The target is a Holliday junction resolvase, an enzyme that cuts four-way DNA junctions; the sequence shown may be one domain of it. The structures here, and the direction in which each edit shifts binding, are computational predictions that no measurement has confirmed.

Target sequence: MTRTRTRRSAKAAGAWFERTIADYLAAALEDDRIDKRAKTGARDKGDILGVRAHGQRVVIECKNTARLALPEWTNEAHTEANNDDALVGVVIHKRHGVAAPGRQWVAMTVDDLLALISGSRHGHRTEVSE

The binder is an antibody Fv, a heavy and a light variable domain, and residues are numbered sequentially along each chain as shown.

Starting design: VH: EVQLQQSGPVLVKPGASVKISCKASGYNFTSSDMHWVRQSNGKSLEWIGRIDPEDGETSYKHNFKDKASLTVDKSSSTAYMELHSLTSEDSAVYYCARTLLMYWGQGTTLTVSS VL: QAVVTQESALTTSPGETVTLTCRSSTGADLELLSRNWVQEKPDHLFTGLIAGTAVRAPGVPARFSGSLIGDKAALTITGAQTEDEAIYFCALRPDDLRVFGGGTKLTVL

The two are predicted to dock like this:
Amino acid sequence: MTRTRTRRSAKAAGAWFERTIADYLAAALEDDRIDKRAKTGARDKGDILGVRAHGQRVVIECKNTARLALPEWTNEAHTEANNDDALVGVVIHKRHGVAAPGRQWVAMTVDDLLALISGSRHGHRTEVSE
Amino acid sequence: EVQLQQSGPVLVKPGASVKISCKASGYNFTSSDMHWVRQSNGKSLEWIGRIDPEDGETSYKHNFKDKASLTVDKSSSTAYMELHSLTSEDSAVYYCARTLLMYWGQGTTLTVSS
Amino acid sequence: QAVVTQESALTTSPGETVTLTCRSSTGADLELLSRNWVQEKPDHLFTGLIAGTAVRAPGVPARFSGSLIGDKAALTITGAQTEDEAIYFCALRPDDLRVFGGGTKLTVL
Repeated sequence: MTRTRTRRSAKAAGAWFERTIADYLAAALEDDRIDKRAKTGARDKGDILGVRAHGQRVVIECKNTARLALPEWTNEAHTEANNDDALVGVVIHKRHGVAAPGRQWVAMTVDDLLALISGSRHGHRTEVSE
Repeated sequence: EVQLQQSGPVLVKPGASVKISCKASGYNFTSSDMHWVRQSNGKSLEWIGRIDPEDGETSYKHNFKDKASLTVDKSSSTAYMELHSLTSEDSAVYYCARTLLMYWGQGTTLTVSS
Repeated sequence: QAVVTQESALTTSPGETVTLTCRSSTGADLELLSRNWVQEKPDHLFTGLIAGTAVRAPGVPARFSGSLIGDKAALTITGAQTEDEAIYFCALRPDDLRVFGGGTKLTVL
């Protein structure tokens, strides 16, 4: 039987997931400047501070919810990346049934992936093809 | 391999200042904070502070804010801690450590004796 | 001001499972804090064991694991070995600060 989460339990689960991912990244990248964003009255953005690629900031949104909302999540991450002048914004979301932090899902667009590979901000443009 | 090599033992009189060095090798010096910790009487550990070698930003435990000054020299991959207005209570072994306290220097023994 | 409390000493035997604990005096929710475990061997040889919540540092044997048990952080050694005789410190990271516990002397007989 899957336990139904209350609002308070869902908040705690999100904070726990952010802490878990931040600690894993900090250890794996050997950079203890990577941390969960916990500053002062800033509403919970789910951000993990200090992650970089090609010397540029990477915005990370963490999601630990029962349902997927990839378009909403990636749009949110892109908006925060634009606000922070970051290379890219990506989503790390809980893979239920899997505890290992390195096996959690990452959601991004193809332009986000291109930005991570190339070091150029392709993923912040609105693409329109005819 | 990651190595943190600290300067040798120091014996000074009360009121003096000393500067302890920590030379890093085997990793990108600017990719993580350098932390400083002391161990008094061979037992308790006290976190002193940290410095971000990329931009020089520091944070100190409150009781060390006027006691310690942390700096770095990026060109030599060396972190420094200067300790001021020393008293016998500052006699301890001082360590640099990086990366979530995974890698530690060998320690620098400071003896403050009249 | 936060105080981090550990057992002062524990004794175990080779092959046994032993658990060291660490708690904060402030009652902070340890699930939300980064937790570190560090080993001190003779002649001030310090080595990190657990980085952050539960990540084993490179080269640390699999018998070491970090977890939470109730309101305490825990370091578990599954199948203790004689070379595990050491002093073990935990550190908590409230904000940018680090707060060390007093250390646990583990004896393996």

How does this starting design sit? In the model, its loops cover a helical stretch of the target running from Ala15 to Ala28, and the loop that follows, from Glu30 to Asp35. The surface is mixed: small alanines and the aromatic Trp16 and Tyr24 lie among charged residues of both signs. The heavy chain works mostly on the loop. Its Asp52 and Glu54 form salt bridges with target Arg33, Arg98 pairs with target Glu30, and Leu100 rests against target Ala26, Ala27 and Asp32. The light chain covers the helices, with Glu31 against target Trp16, Leu32 against target Ala15, and Ser34 hydrogen bonding to target Asp23.

Heavy Asp52, in CDR-H2, lies against target Arg33 and forms a salt bridge with it. What happens if D52E keeps the negative charge but makes the side chain longer? The edit is predicted to be damaging, and the starting design remains the best design so far. The modelled pose is too uncertain to read new contacts from. Perhaps the extra length is hard to accommodate here.

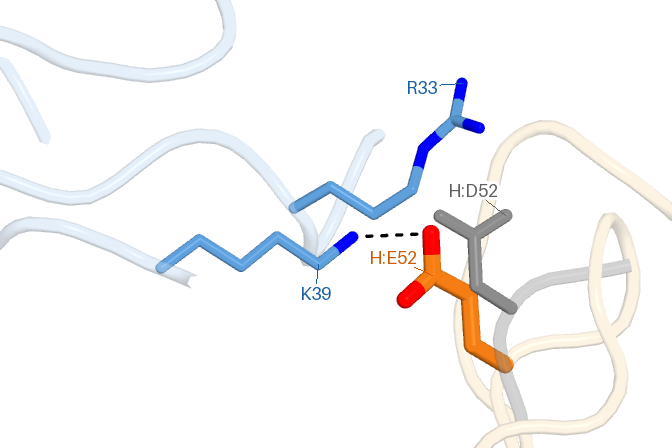
Close-up of heavy D52E with target Arg33 and Lys39; the old side chain is gray, the new one orange and the target's residues blue. The close-ups each come from a single predicted structure, whose polar contacts are dashed; a bond that most other predictions lack is treated as absent in the text.

What if the same heavy Asp52 loses its side chain altogether, through D52G? This too is predicted to be damaging, so Asp52 stays. Again the model gives no dependable contacts for the new residue. Glycine has no side chain with which to replace the salt bridge to target Arg33, which may be the cost.

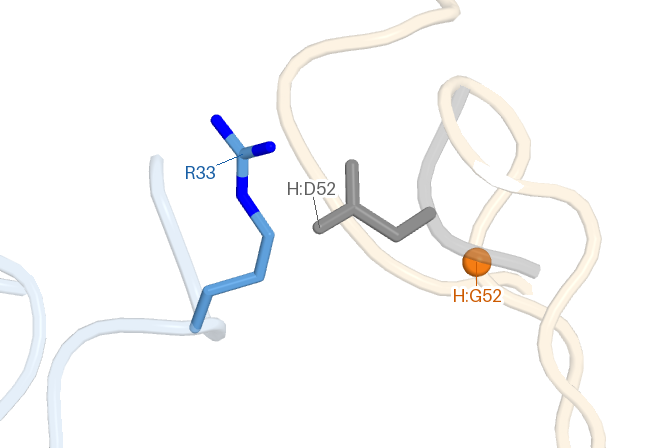
Close-up of heavy D52G with target Arg33.

The next step makes paired edits, heavy D52P and light G52E. Heavy Asp52 still holds target Arg33, while light Gly52, in CDR-L2, has only a marginal contact with target Asp23. How does the pair fare? It is predicted to be severely damaging, and neither edit is kept. The pose is unreliable at both positions, and the drop cannot be divided between them. One possible factor is that the new light Glu52 brings negative charge near target Asp23, which is also negative.

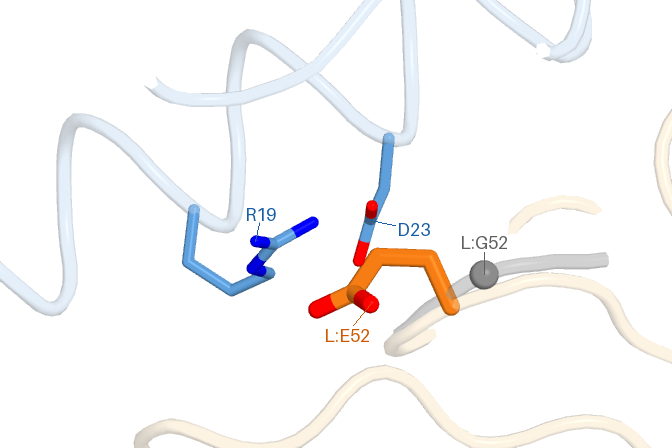
Close-up of light G52E, laid onto the earlier design's pose, with target Arg19 and Asp23.

Can heavy Asp52 give up its charge but keep its size and polarity? D52N asks exactly that, at the cost of the salt bridge to target Arg33. The edit is predicted to be advantageous and is carried forward, so the best design so far now has heavy Asn52. The new side chain hydrogen bonds to target Arg33. Elsewhere, heavy Tyr103 now also lies against target Glu30, while light Ser34 no longer rests against target Arg19. A likely reading is that a compact, polar side chain suits this spot even without a charge.

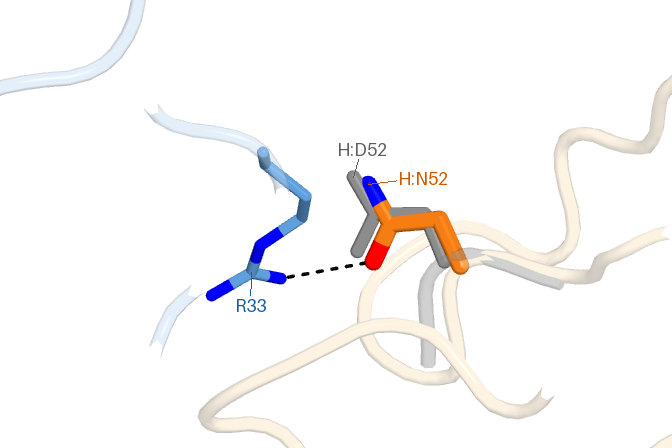
Close-up of heavy D52N with target Arg33.

Light Val55, in CDR-L2, sits against target Tyr24 and Ala27. Does a larger, aromatic residue do more there? With V55Y, the change is predicted to be tolerated, with no clear gain or loss, and Val55 stays in the best design so far. Tyr55 keeps both neighbors and reaches target Ala28 as well. Light Ser34 gains a hydrogen bond to target Arg19, but light Asp96 comes close to target Asp35, a pairing of like charges that may offset some of the benefit.

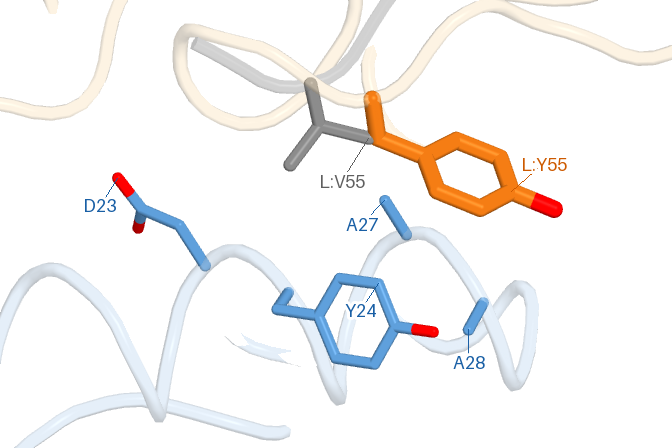
Close-up of light V55Y with target Asp23, Tyr24, Ala27 and Ala28.

Now consider heavy Y103F together with light L32T. Heavy Tyr103, in CDR-H3, hydrogen bonds to target Glu30 and lies against it; light Leu32, in CDR-L1, rests against target Ala15. Can both be changed at once? The pair is predicted to be damaging and is dropped. Phe103 has no steady contact with the target, and Thr32 keeps only a hydrogen bond from its backbone to target Arg19. Phenylalanine lacks tyrosine's hydroxyl and threonine is less greasy than leucine, so either edit could be responsible; the step does not separate them.

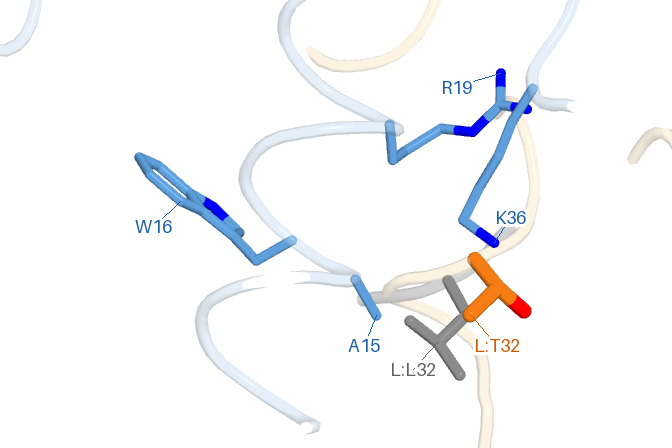
Close-up of light L32T with target Ala15, Trp16, Arg19 and Lys36.

Light Glu31, also in CDR-L1, rests against target Trp16. What does reversing its charge with E31R do? The edit is predicted to be advantageous, and light Arg31 joins the best design so far. Arg31 still lies against target Trp16, and its neighbor light Asp29 now both touches that tryptophan and hydrogen bonds to it. Light Arg93 loses a hydrogen bond to the backbone of target Asp32. A positive side chain often pairs well with an aromatic ring, which may explain the gain.

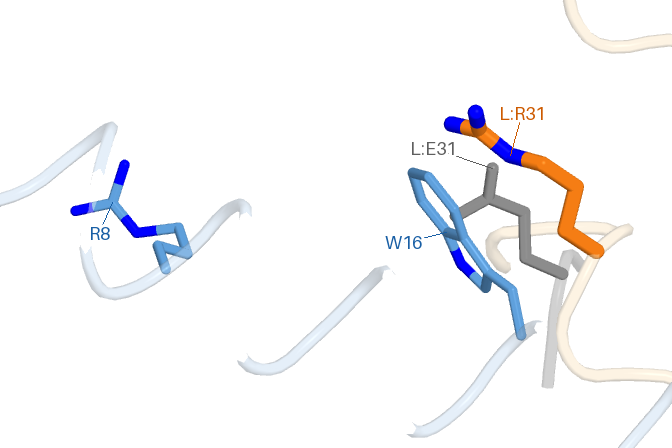
Close-up of light E31R with target Arg8 and Trp16.

Heavy Ser32, in CDR-H1, only grazes the target loop from Glu30 to Arg33. Would a bigger side chain, introduced by S32H, make better use of the place? It is predicted to be damaging, and Ser32 is retained. This happens although His32 itself lies against target Glu30 and hydrogen bonds to its backbone. Heavy Asp33 gains a salt bridge with target Arg33 but loses its backbone hydrogen bond to target Asp32, and heavy Arg98 loses its hydrogen bond to the backbone of target Glu30. The bulk of histidine may disturb neighbors that were already well placed.

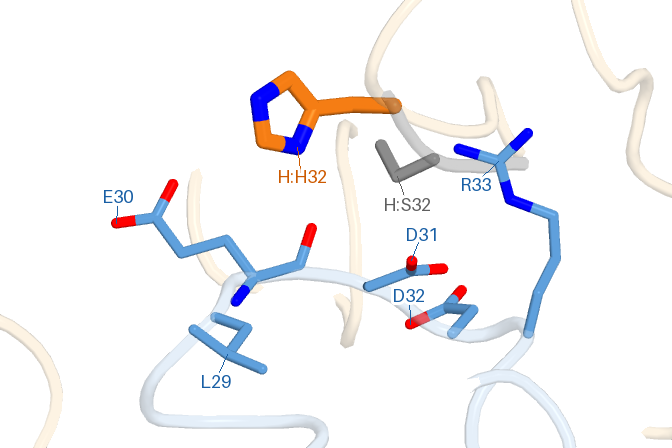
Close-up of heavy S32H with target Leu29, Glu30, Asp31, Asp32 and Arg33.

Light Arg98, in CDR-L3, forms a salt bridge with target Asp32 in the best design so far. How much is that bridge worth if R98N removes it? Very little, it seems: the edit is predicted to be tolerated, about level with its parent, and is not adopted. Asn98 makes no steady contact with the target. This particular salt bridge therefore appears to contribute little to predicted binding.

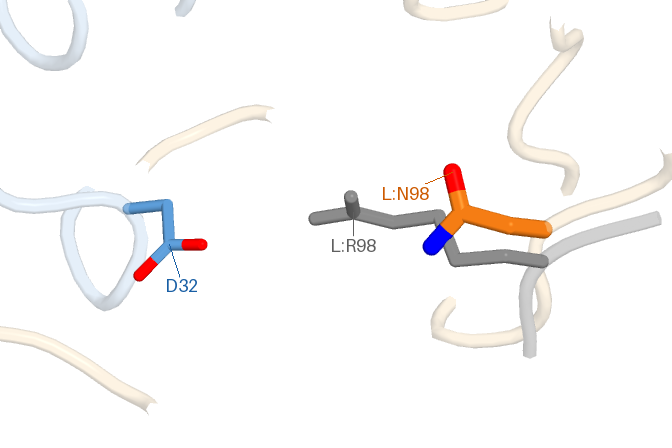
Close-up of light R98N with target Asp32.

The next step is the double edit T30R/S31G on the heavy chain. Both residues sit in CDR-H1, and both reach target Arg33 through backbone hydrogen bonds. If the backbone does the work, are the side chains free to change? The combination is predicted to be damaging, so Thr30 and Ser31 remain. Both backbone hydrogen bonds survive, yet heavy Arg98 and Tyr103 lose hydrogen bonds to target Glu30. Arg30 may bring unwelcome positive charge near target Arg33, but the edits were not tested apart.

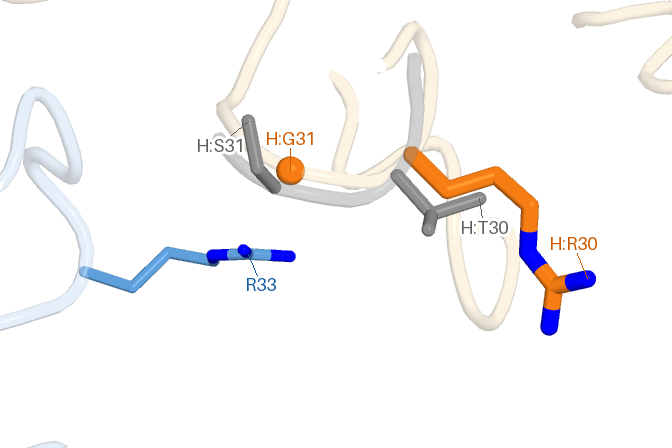
Close-up of heavy T30R/S31G with target Arg33.

Light Asp29, in CDR-L1, hydrogen bonds to target Trp16 and lies against it. What if D29A trims it back? That is predicted to be damaging, and Asp29 is kept. Ala29 has no steady contact with the target, and heavy Tyr103 loses its contacts with target Glu30, while light Arg93 regains a hydrogen bond to the backbone of target Asp32. Alanine's small, nonpolar side chain cannot replace the hydrogen bond to the tryptophan, a likely part of the loss.

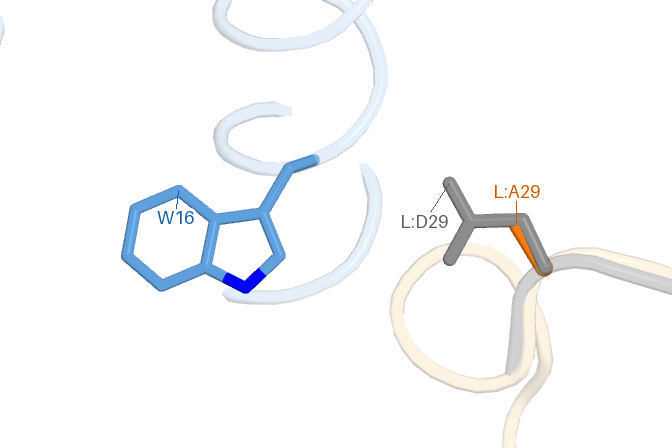
Close-up of light D29A with target Trp16.

Light Leu33, in the same loop, has only a slight contact with target Arg19. Does L33R matter at a position that touches so little? It is predicted to be severely damaging, and Leu33 stays. The new Arg33 has the same slight contact as before, so the contacts do not account for so large a drop. Like charge near target Arg19 is one possible contributor.

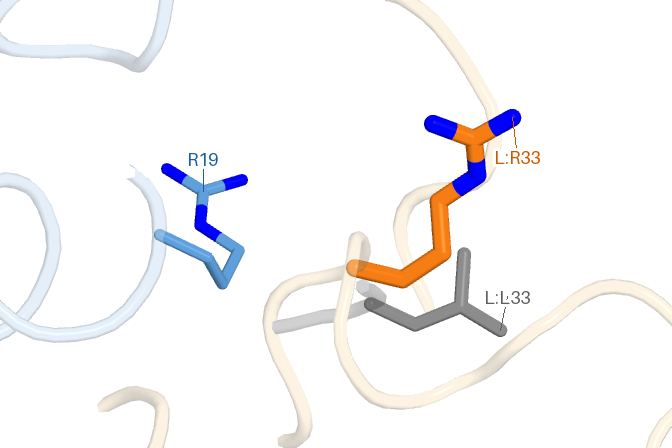
Close-up of light L33R with target Arg19.

Heavy D33N now comes together with light V55Y. Heavy Asp33, in CDR-H1, makes a backbone hydrogen bond to target Asp32 and lies against target Arg33, but its negative charge sits close to that of target Asp32. Light Val55 rests against target Tyr24 and Ala27. What does the pair do? It is predicted to be advantageous, and both edits enter the best design so far. Asn33 keeps the backbone hydrogen bond, and its side chain adds another to target Asp32. Tyr55 again extends to target Ala28, and heavy Asn52 now lies against target Arg33. Relief of the like-charge clash is a plausible reason. V55Y alone was merely tolerated in an earlier background, which points toward D33N without proving it.

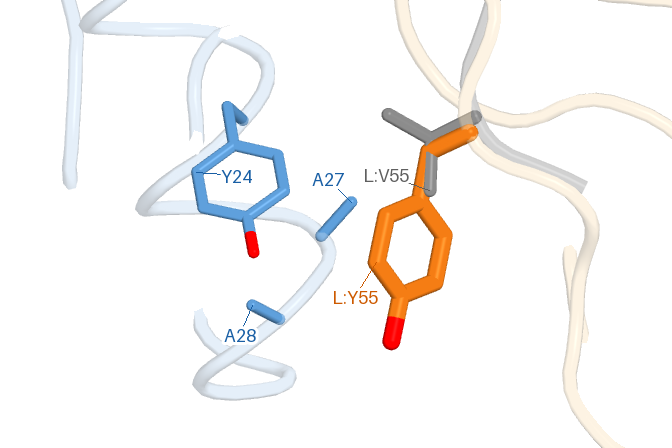
Close-up of light V55Y with target Tyr24, Ala27 and Ala28.

Light Ser34, in CDR-L1, hydrogen bonds to target Arg19 and Asp23. Is there room for the extra methyl group of S34T? The edit is predicted to be tolerated, with no real change, and serine stays. Thr34 keeps the hydrogen bond to target Asp23 and lies against it, but loses the one to target Arg19. Retaining a small hydroxyl side chain probably keeps the balance even.

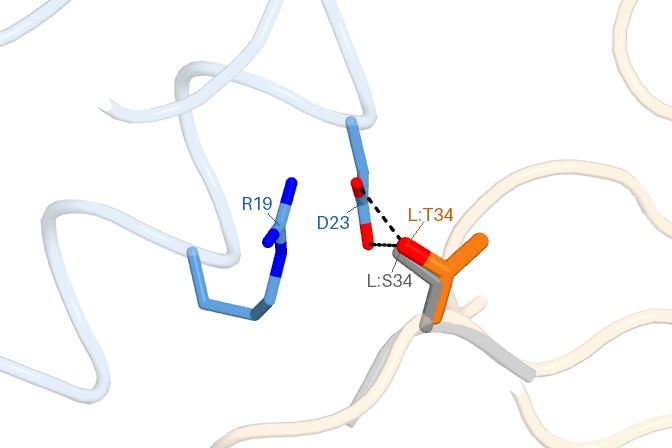
Close-up of light S34T with target Arg19 and Asp23.

What about the reverse trade in heavy CDR-H3, where T99S removes a methyl group from a residue resting against target Glu30? This is likewise predicted to be tolerated, and Thr99 stays. Ser99 remains against target Glu30 and hydrogen bonds to its backbone. The two side chains are similar in size and polarity, which fits the near-equal result.

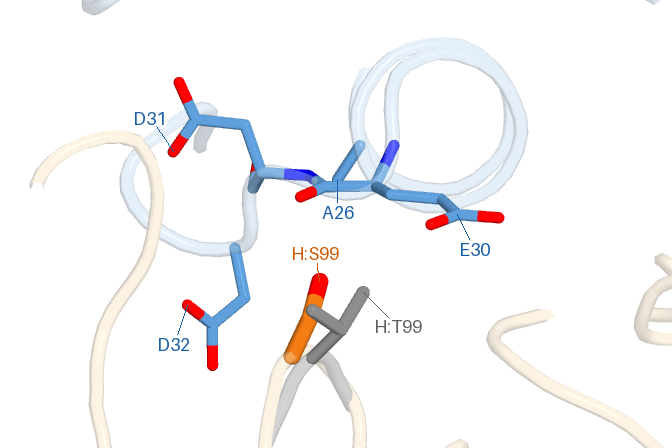
Close-up of heavy T99S with target Ala26, Glu30, Asp31 and Asp32.

If threonine fits at light position 34, could something far larger? S34W puts the hydrogen bonds to target Arg19 and Asp23 at stake. It is predicted to be damaging, and Ser34 remains. Trp34 lies against target Asp23 but makes neither hydrogen bond, and light Asp96 again comes close to target Asp35. A bulky, largely nonpolar side chain seems a poor match for these charged neighbors.

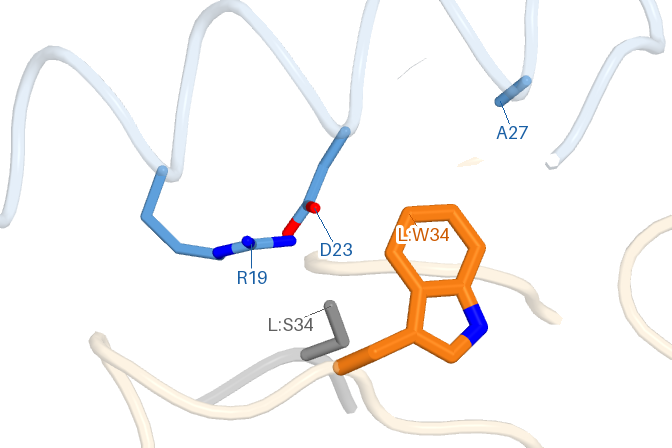
Close-up of light S34W with target Arg19, Asp23 and Ala27.

Heavy Asn52 hydrogen bonds to target Arg33 and lies against it. Would N52R, longer and positively charged, hold on better? The edit is predicted to be damaging, and Asn52 is kept. Arg52 still touches target Arg33 but loses the hydrogen bond, and heavy Asn33 loses its side-chain hydrogen bond to target Asp32. Placing one positive charge against another is the likely problem.

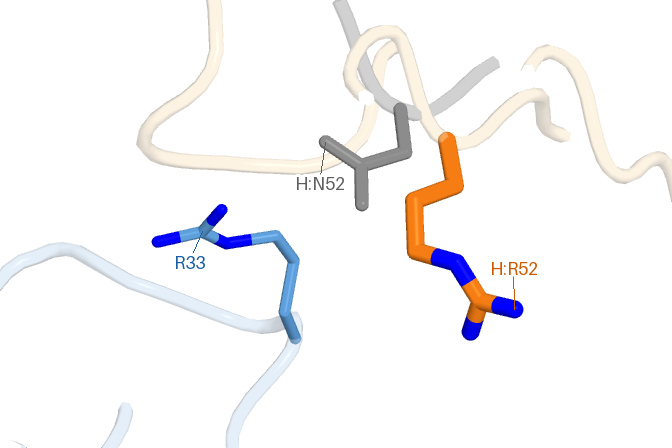
Close-up of heavy N52R with target Arg33.

The overall best design therefore carries heavy D33N/D52N and light E31R/V55Y, and is predicted to be far better than the starting design.

Final design: VH: EVQLQQSGPVLVKPGASVKISCKASGYNFTSSNMHWVRQSNGKSLEWIGRINPEDGETSYKHNFKDKASLTVDKSSSTAYMELHSLTSEDSAVYYCARTLLMYWGQGTTLTVSS VL: QAVVTQESALTTSPGETVTLTCRSSTGADLRLLSRNWVQEKPDHLFTGLIAGTAYRAPGVPARFSGSLIGDKAALTITGAQTEDEAIYFCALRPDDLRVFGGGTKLTVL

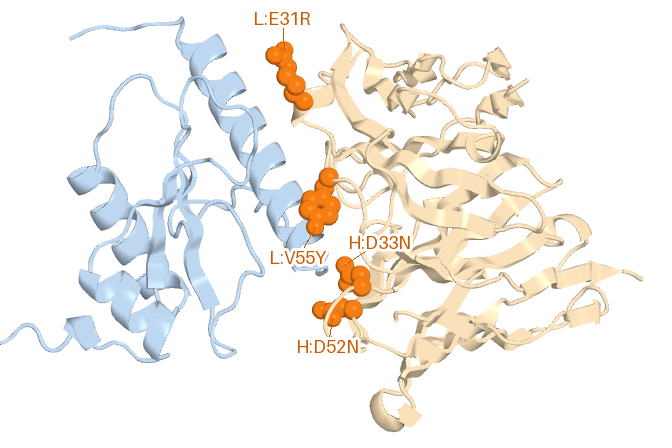
The whole final complex, with the target pale blue, the binder pale orange, and the side chains that differ from the start shown as orange spheres.

What does this target want from a binder? Around target Arg33, the predictions favor a compact, polar, uncharged residue at heavy 52: asparagine does better than aspartate, while glutamate, glycine and arginine all do worse. Nearby, heavy Glu54 keeps a salt bridge with target Arg33 throughout the final model. At heavy 33, beside target Asp32, asparagine looks preferable to aspartate, though its gain came alongside V55Y. Heavy 32 is better left as a small serine than filled with histidine.

Target Glu30 is held by heavy Arg98 and Tyr103, and the predictions favor keeping those contacts. Heavy 99 beside them accepts either threonine or serine. The losses from changing heavy 103 with light 32, and heavy 30 with 31, cannot be assigned to single residues.

On the helices, target Trp16 favors arginine at light 31 and aspartate at light 29. Light 34 wants a small hydroxyl side chain, serine or threonine, and not tryptophan. Light 55 accepts valine or tyrosine against target Tyr24 and the alanines. Light 33 should not become arginine, even though it has little contact with the target.

Above all, the predictions favor matching size and charge locally: avoid adding positive charge beside target Arg33 or Arg19, avoid negative charge crowding target Asp32, and do not assume that every salt bridge earns its place, since the one from light Arg98 could be lost at little predicted cost.